The starting design is a nanobody that sits across loops and neighboring helices of a chemotaxis response regulator protein-glutamate methylesterase from Burkholderiales.

Target sequence: MGFRAYIVEDSVTIRDNLKEALKELADVEALGEADTEQEGKDWLLSHAEQWDIAIVDLFLREGSGLNVLEACRRRRPQQKMVVLSNHATREIRWRCAQLGADAVFDKSTEIDALMTWCRREQQRRATAGGVTEPGGAGARSGLH

Starting nanobody, numbered sequentially rather than by an antibody scheme: EVQLVESGGGLVQAGGSLRLSCVASGITYNLEFMAWYRQPPGNERDWVATIFGDDTKYADSVKGRFTVSRDNAKNTLYLQMNSLEPEDTATYYCWDPLRNIWGQGTLVTVSS

A model of the two together, with the target as the first chain:
């Protein structure tokens, strides 16, 4: 089952492009979006059993994505908080980490890295949830 | 200890202008991510404007009338308020989201 995402981002263009990329490149379904801090906090906290990843912009029409991070700091281990920002400076990354972000990506240069991160996280969850088994030592891979 | 102190509030007639200042004291730092909020008498605090890097955003009610800016050499955030209306009457606060620090506020009263 693919990841379910919620997007806190006030640009319609960025949201639409991000939803398309998440679906096509990372097998991530967007459950919805918010364009303010309060809207984002309300949804994420009231739907805690329904989302796997929250993708949060710090620069919102109202409020700050930093407060969304802080509000969701205590969450289930499988719930990931990721920041996507135009201003992913060293200070910003450090502060996001302090507030419990699992990763921070620059919107202009790191969209592909976000998609790779999402695929890696899905793979980690699938591996952790399934016991490695069976014992097929004869699997053929890497013939090349 | 880092503190934010607003100033420049006062009584002004409708149509007038004021410039608010928010001075960061204690530790010198760049004001890269800052916001202005206001609290009208008897009401909740409302967002006014945010500056982040070179980008700015404004509430619809103030767009075109208010301008946020900063002078990092002076550790000061500004709010230029033009064409003031009685509905702009409020205590104005600056906010540093990165450090989650609020100023104490400065009162603006716009009379008709």
């Amino acid at each position: 089952m693919g990841f379910r995402a919620y997007i806190v981002e006030d640009s319609v263009t960025i949201r639409d492009n991000l939803k398309e990329a998440l679906k096509e490149l990372a097998d991530v379904e967007a459950l919805g979006e918010a364009d303010t801090e309060q809207e984002g906090k309300d949804w994420l906290l009231s739907h805690a059993e329904q989302w796997d990843i929250a993708i949060v912009d710090l620069f919102l029409r109202e409020g700050s994505g930093l407060n969304v991070l802080e509000a969701c700091r205590r969450r289930r281990p499988q719930q990931k908080m990721v920041v996507l920002s135009n201003h992913a400076t060293r200070e910003i990354r450090w502060r996001c980490a302090q507030l419990g972000a699992d990763a921070v990506f620059d919107k202009s240069t790191e969209i592909d890295a976000l998609m790779t991160w999402c695929r890696r996280e899905q793979q980690r969850r699938a591996t952790a949830g399934g016991v490695t088994e069976p014992g097929g030592a004869g699997a053929r891979s890497g013939l090349h | 200890e880092v503190q934010l102190v607003e100033s420049g509030g006062g009584l002004v007639q409708a149509g007038g202008s004021l410039r608010l200042s928010c001075v960061a004291s204690g530790i010198t730092y760049n004001l890269e991510f800052m916001a202005w909020y206001r609290q009208p008498p008897g009401n909740e605090r409302d967002w006014v404007a945010t500056i982040f890097g070179d980008d700015t955003k404004y509430a619809d009610s103030v767009k075109g009338r208010f301008t946020v800016s900063r002078d990092n050499a002076k550790n000061t955030l500004y709010l230029q308020m033009n064409s003031l209306e009685p509905e702009d009457t409020a205590t104005y606060y600056c906010w540093d989201p990165l450090r989650n620090i609020w100023g104490q506020g400065t009162l603006v009263t716009v009379s008709s």

CDR2 gathers around the target's Phe59, CDR1 meets Leu58 and Leu66, and CDR3 reaches the helices carrying Asn67, Ile92 and Arg95. Framework residues line the target loop from Arg61 to Gly63. All structures and effects here are computed, not measured, with each outcome drawn from comparing predicted interfaces. Every edit is made on the parent, the best design so far.

What does L98D do in CDR3? The design ranks far worse. The binder's Leu98 lies against the target's Leu66, Ile92 and Arg95, with a backbone hydrogen bond to Arg95, whereas the Asp version cannot be placed reliably. Burying a charge on this largely nonpolar patch is probably costly.

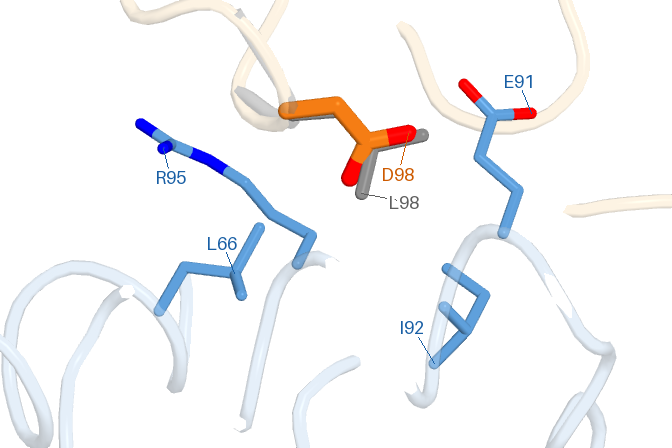
L98D laid onto the parent's pose near Leu66, Ile92 and Arg95, with the old side chain gray, the new one orange and target residues blue. Here and below, any dashes link polar atoms that lie close in one sampled model; some don't hold up in repeat predictions, and the text doesn't count them.

How does N100D, also in CDR3, fare? Predicted binding is reduced. Asn100 only grazes the target's Glu70, yet with Asp the binding position becomes uncertain. Repulsion between the neighboring acids is a plausible cause.

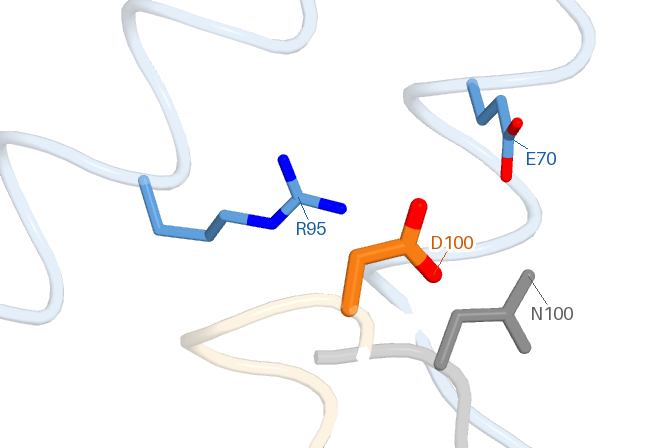
N100D with the target's Glu70 and Arg95.

What comes of T56V in CDR2? This design ranks better and becomes the parent. Val replaces a hydroxyl with a methyl, but like Thr it merely brushes the target's Phe59, so the contacts do not explain the gain.

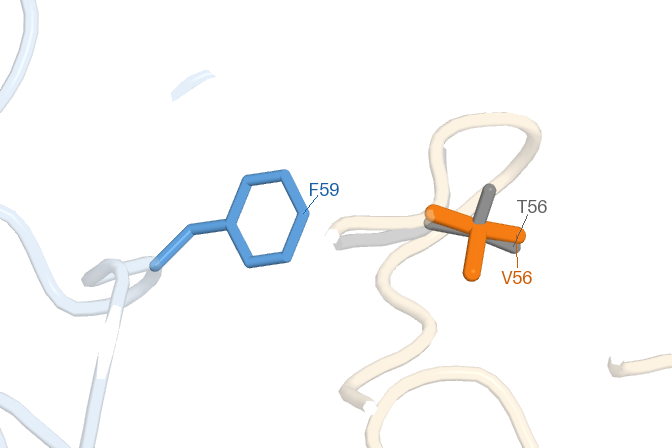
T56V beside the target's Phe59.

What happens with W95S in CDR3? The design is predicted to bind far worse. The binder's Trp95 spreads its rings over the target's Ser64 and Asn67, and with Ser no dependable complex emerges. So small a side chain presumably leaves that surface uncovered.

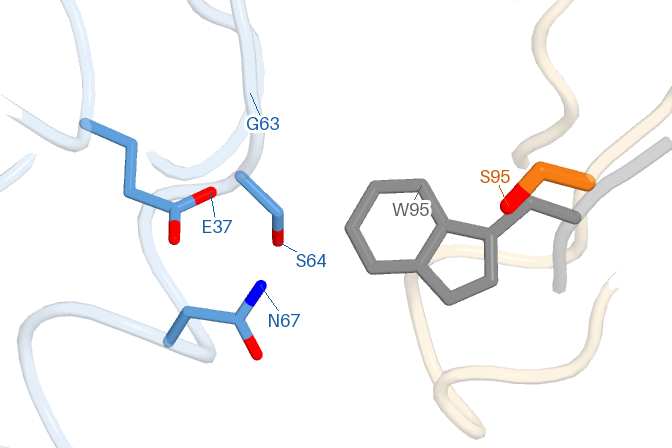
W95S with the target's Gly63, Ser64 and Asn67.

How does F33Y in CDR1 compare? Predicted binding is improved, and the edit joins T56V in the parent. Tyr keeps the contacts Phe makes with the target's Leu58 and Leu66, while adding hydrogen bonds to Ser64 and the Leu58 backbone. The site seems to suit a ring tipped with a hydroxyl.

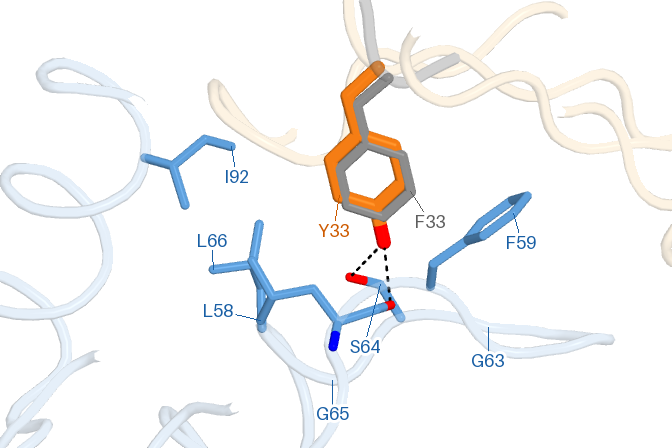
F33Y among the target's Leu58, Ser64 and Leu66.

What is the effect of K57E in CDR2? It ranks far worse. The parent's Lys57 forms a salt bridge with the target's Asp10, hydrogen-bonds to the Phe59 backbone and rests against Phe59 and Arg61. With Glu, the docking is unreliable, probably because an acid would repel Asp10 and cannot donate that hydrogen bond.

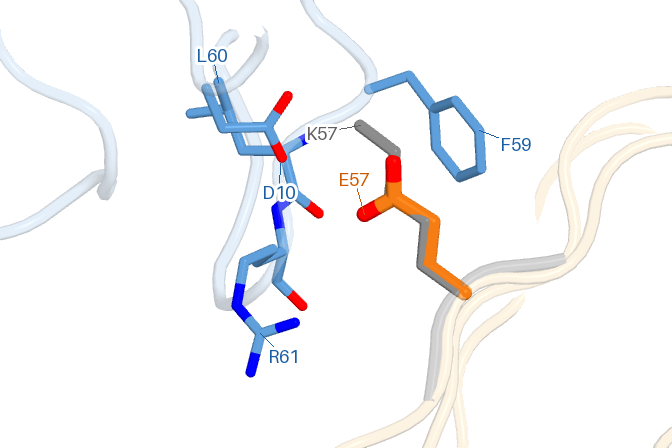
K57E laid onto the parent's pose, with the target's Asp10, Phe59 and Arg61.

Where does T50Y in CDR2 leave the design? Predicted binding is greatly reduced. Thr50 fits against the target's Phe59, while the Tyr version finds no convincing placement. There may be too little room for a ring between the nanobody and this loop.

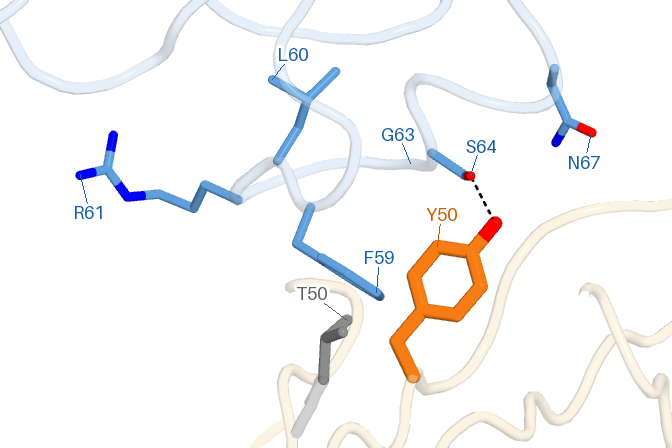
T50Y beside the target loop holding Phe59, Leu60 and Arg61.

What follows from R99N in CDR3? Predicted binding is essentially unchanged, so the parent stays. Arg99 pairs with the target's Glu91, and Asn makes no lasting contact. The salt bridge apparently adds little, as is common for pairs exposed to water.

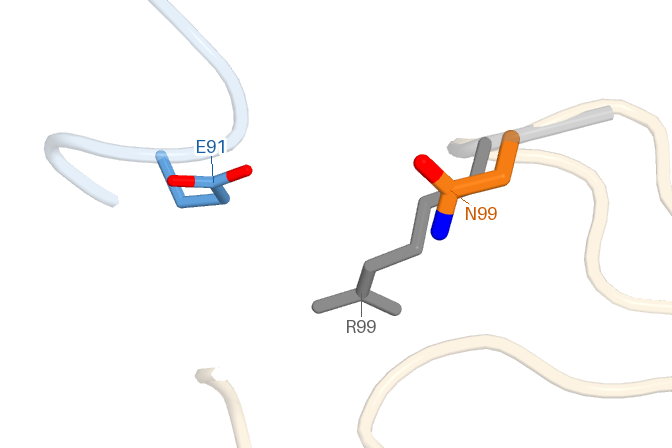
R99N near the target's Glu91.

How does K57P turn out? The design ranks far worse. Pro has no amine to reach the target's Asp10 or the Phe59 backbone, and the complex is no longer predicted with any assurance. Losing these bonds may be enough even without charge repulsion, though Pro could also distort CDR2.

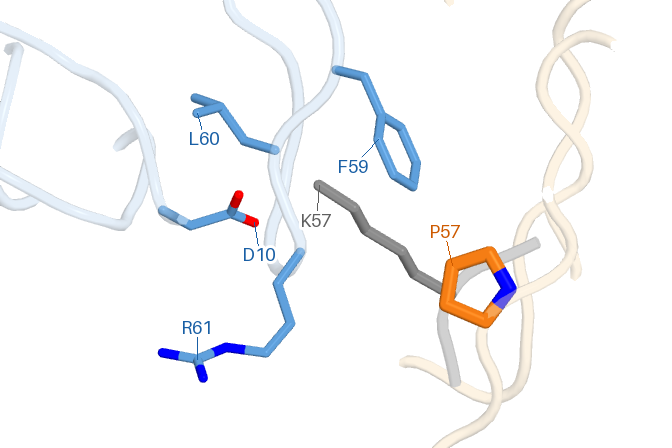
K57P with the target's Asp10, Phe59 and Arg61.

What does F52L do in CDR2? It ranks about level with the parent and is not kept. Phe52 touches the target's Leu58, Phe59, His87 and Ile92, of which Leu retains only Phe59 and His87. Nonpolar contact there seems sufficient without an aromatic ring.

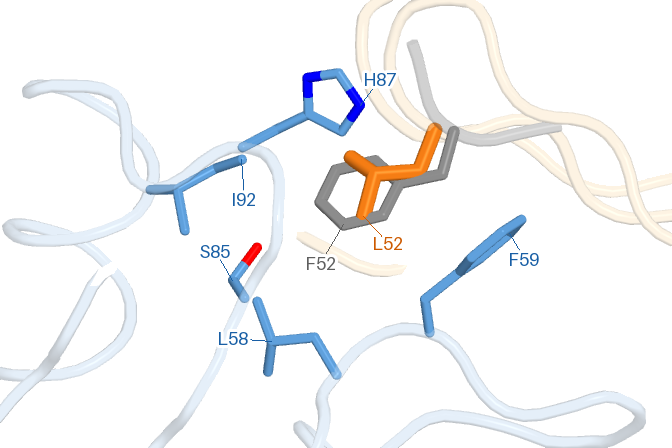
F52L among the target's Leu58, Phe59, His87 and Ile92.

What about K57Y? This design is predicted to bind far worse. Tyr still leans on the target's Arg61 but loses the links Lys has to Asp10 and Phe59, and the nanobody shifts. Its Tyr33 leaves Leu58 and Leu66 for Phe59, while its Thr50 trades Phe59 for a hydrogen bond to the Arg61 backbone. Together with Glu and Pro, this suggests that the Lys amine anchors the arrangement.

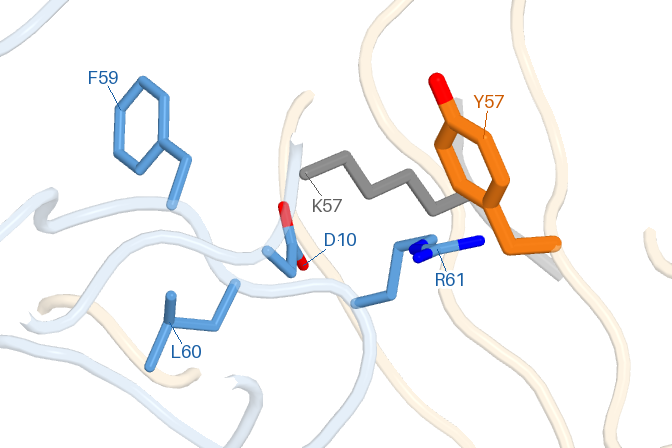
K57Y with the target's Asp10, Phe59 and Arg61.

How does R99Q fare? Predicted binding holds about steady, and the parent stands. Gln is longer than Asn but likewise gives up the salt bridge to the target's Glu91 without a stable replacement, again suggesting that this pairing is dispensable.

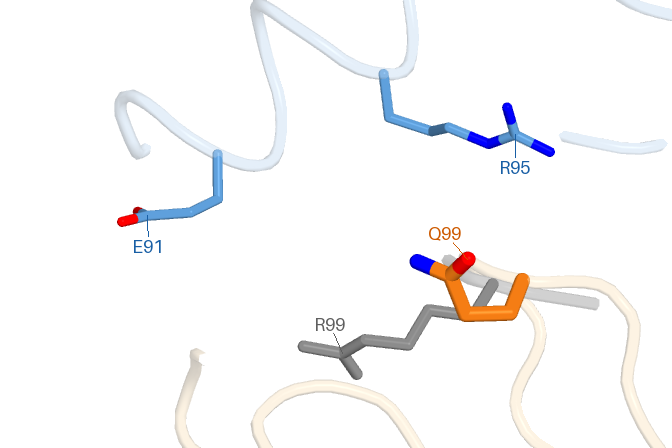
R99Q near the target's Glu91 and Arg95.

What results from P97L in CDR3? The design ranks far worse. Pro97 only skims the target's Ser64 and Leu66. Leu presses more fully on Ser64, and the binder's Asp55 gains a hydrogen bond to the target's His87, but the binder's Leu98 loses touch with Leu66. The contacts hardly explain so large a drop; Pro may be holding CDR3 in shape.

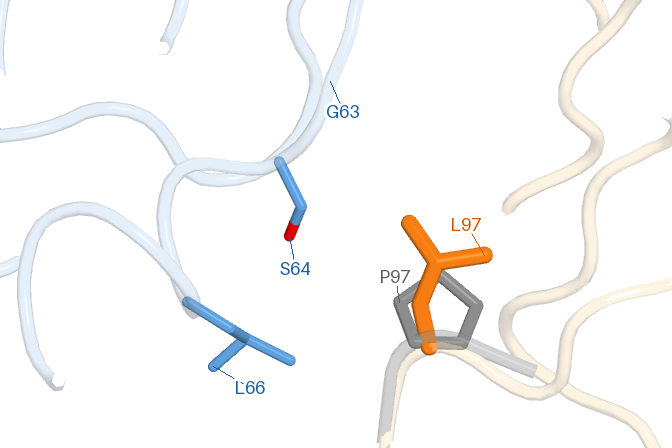
P97L with the target's Gly63, Ser64 and Leu66.

What does G53S bring to CDR2? It ranks about the same and is not carried forward. Gly53 is just within reach of the target's His87, and Ser settles against it. A small side chain evidently fits, without a clear benefit.

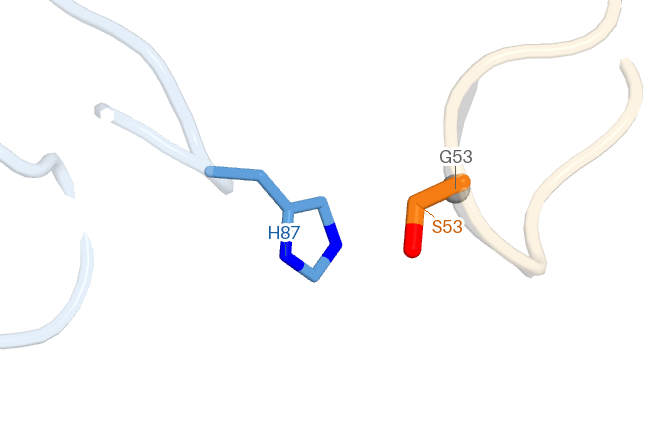
G53S beside the target's His87.

How does L98M compare? Predicted binding is improved, making this the new parent. Like Leu, Met lies against the target's Glu91, Ile92 and Arg95 and keeps the backbone hydrogen bond to Arg95. It gives up Leu66, while the binder's Tyr33 loses side-chain packing with Leu58 and Arg99 loses its salt bridge. No added contact explains the gain, though a flexible, nonpolar chain may fit this helix more comfortably.

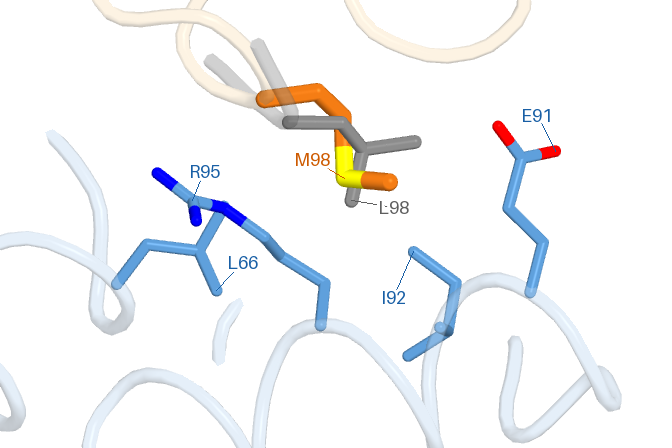
L98M with the target's Leu66, Glu91, Ile92 and Arg95.

The best design overall carries F33Y/T56V/L98M. It ranks far better than the start, and its interface is predicted with confidence.

Final sequence: EVQLVESGGGLVQAGGSLRLSCVASGITYNLEYMAWYRQPPGNERDWVATIFGDDVKYADSVKGRFTVSRDNAKNTLYLQMNSLEPEDTATYYCWDPMRNIWGQGTLVTVSS

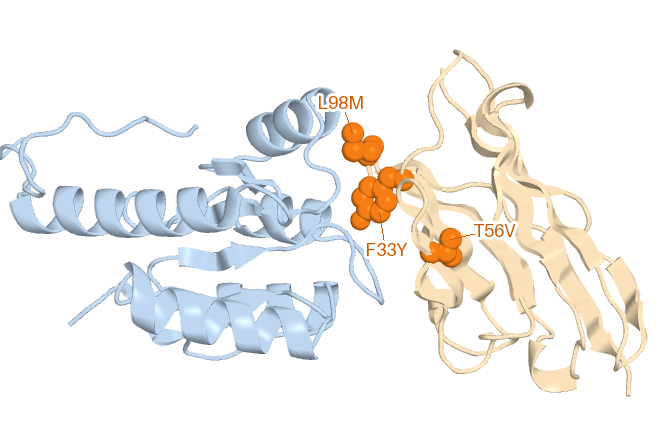
The final complex, with the target pale blue, the binder pale orange and side chains that differ from the start as orange spheres.

For this target, the predictions favor a binder with Lys57 to engage Asp10 and the Phe59 backbone, a broad Trp95 over Ser64 and Asn67, and Tyr33 to combine nonpolar contact with hydrogen bonds to Ser64 and the Leu58 backbone. Binder position 98 does best with a nonpolar chain against the target's Ile92 and Arg95, Met ahead of Leu. Around the target's Phe59, the preference is for compact Thr50, Val56 and either Phe or Leu at 52. The framework's Tyr37, Trp47 and Asp60 hold the target's Arg61 to Gly63 stretch, though no edit tests them.

Binder position 99 tolerates neutral amides, and 53 accepts Ser. The predictions argue against acids at 57, 98 or 100, Pro or Tyr in place of Lys57, a bulky ring at 50, a small residue at 95, and exchanging Pro97 for Leu.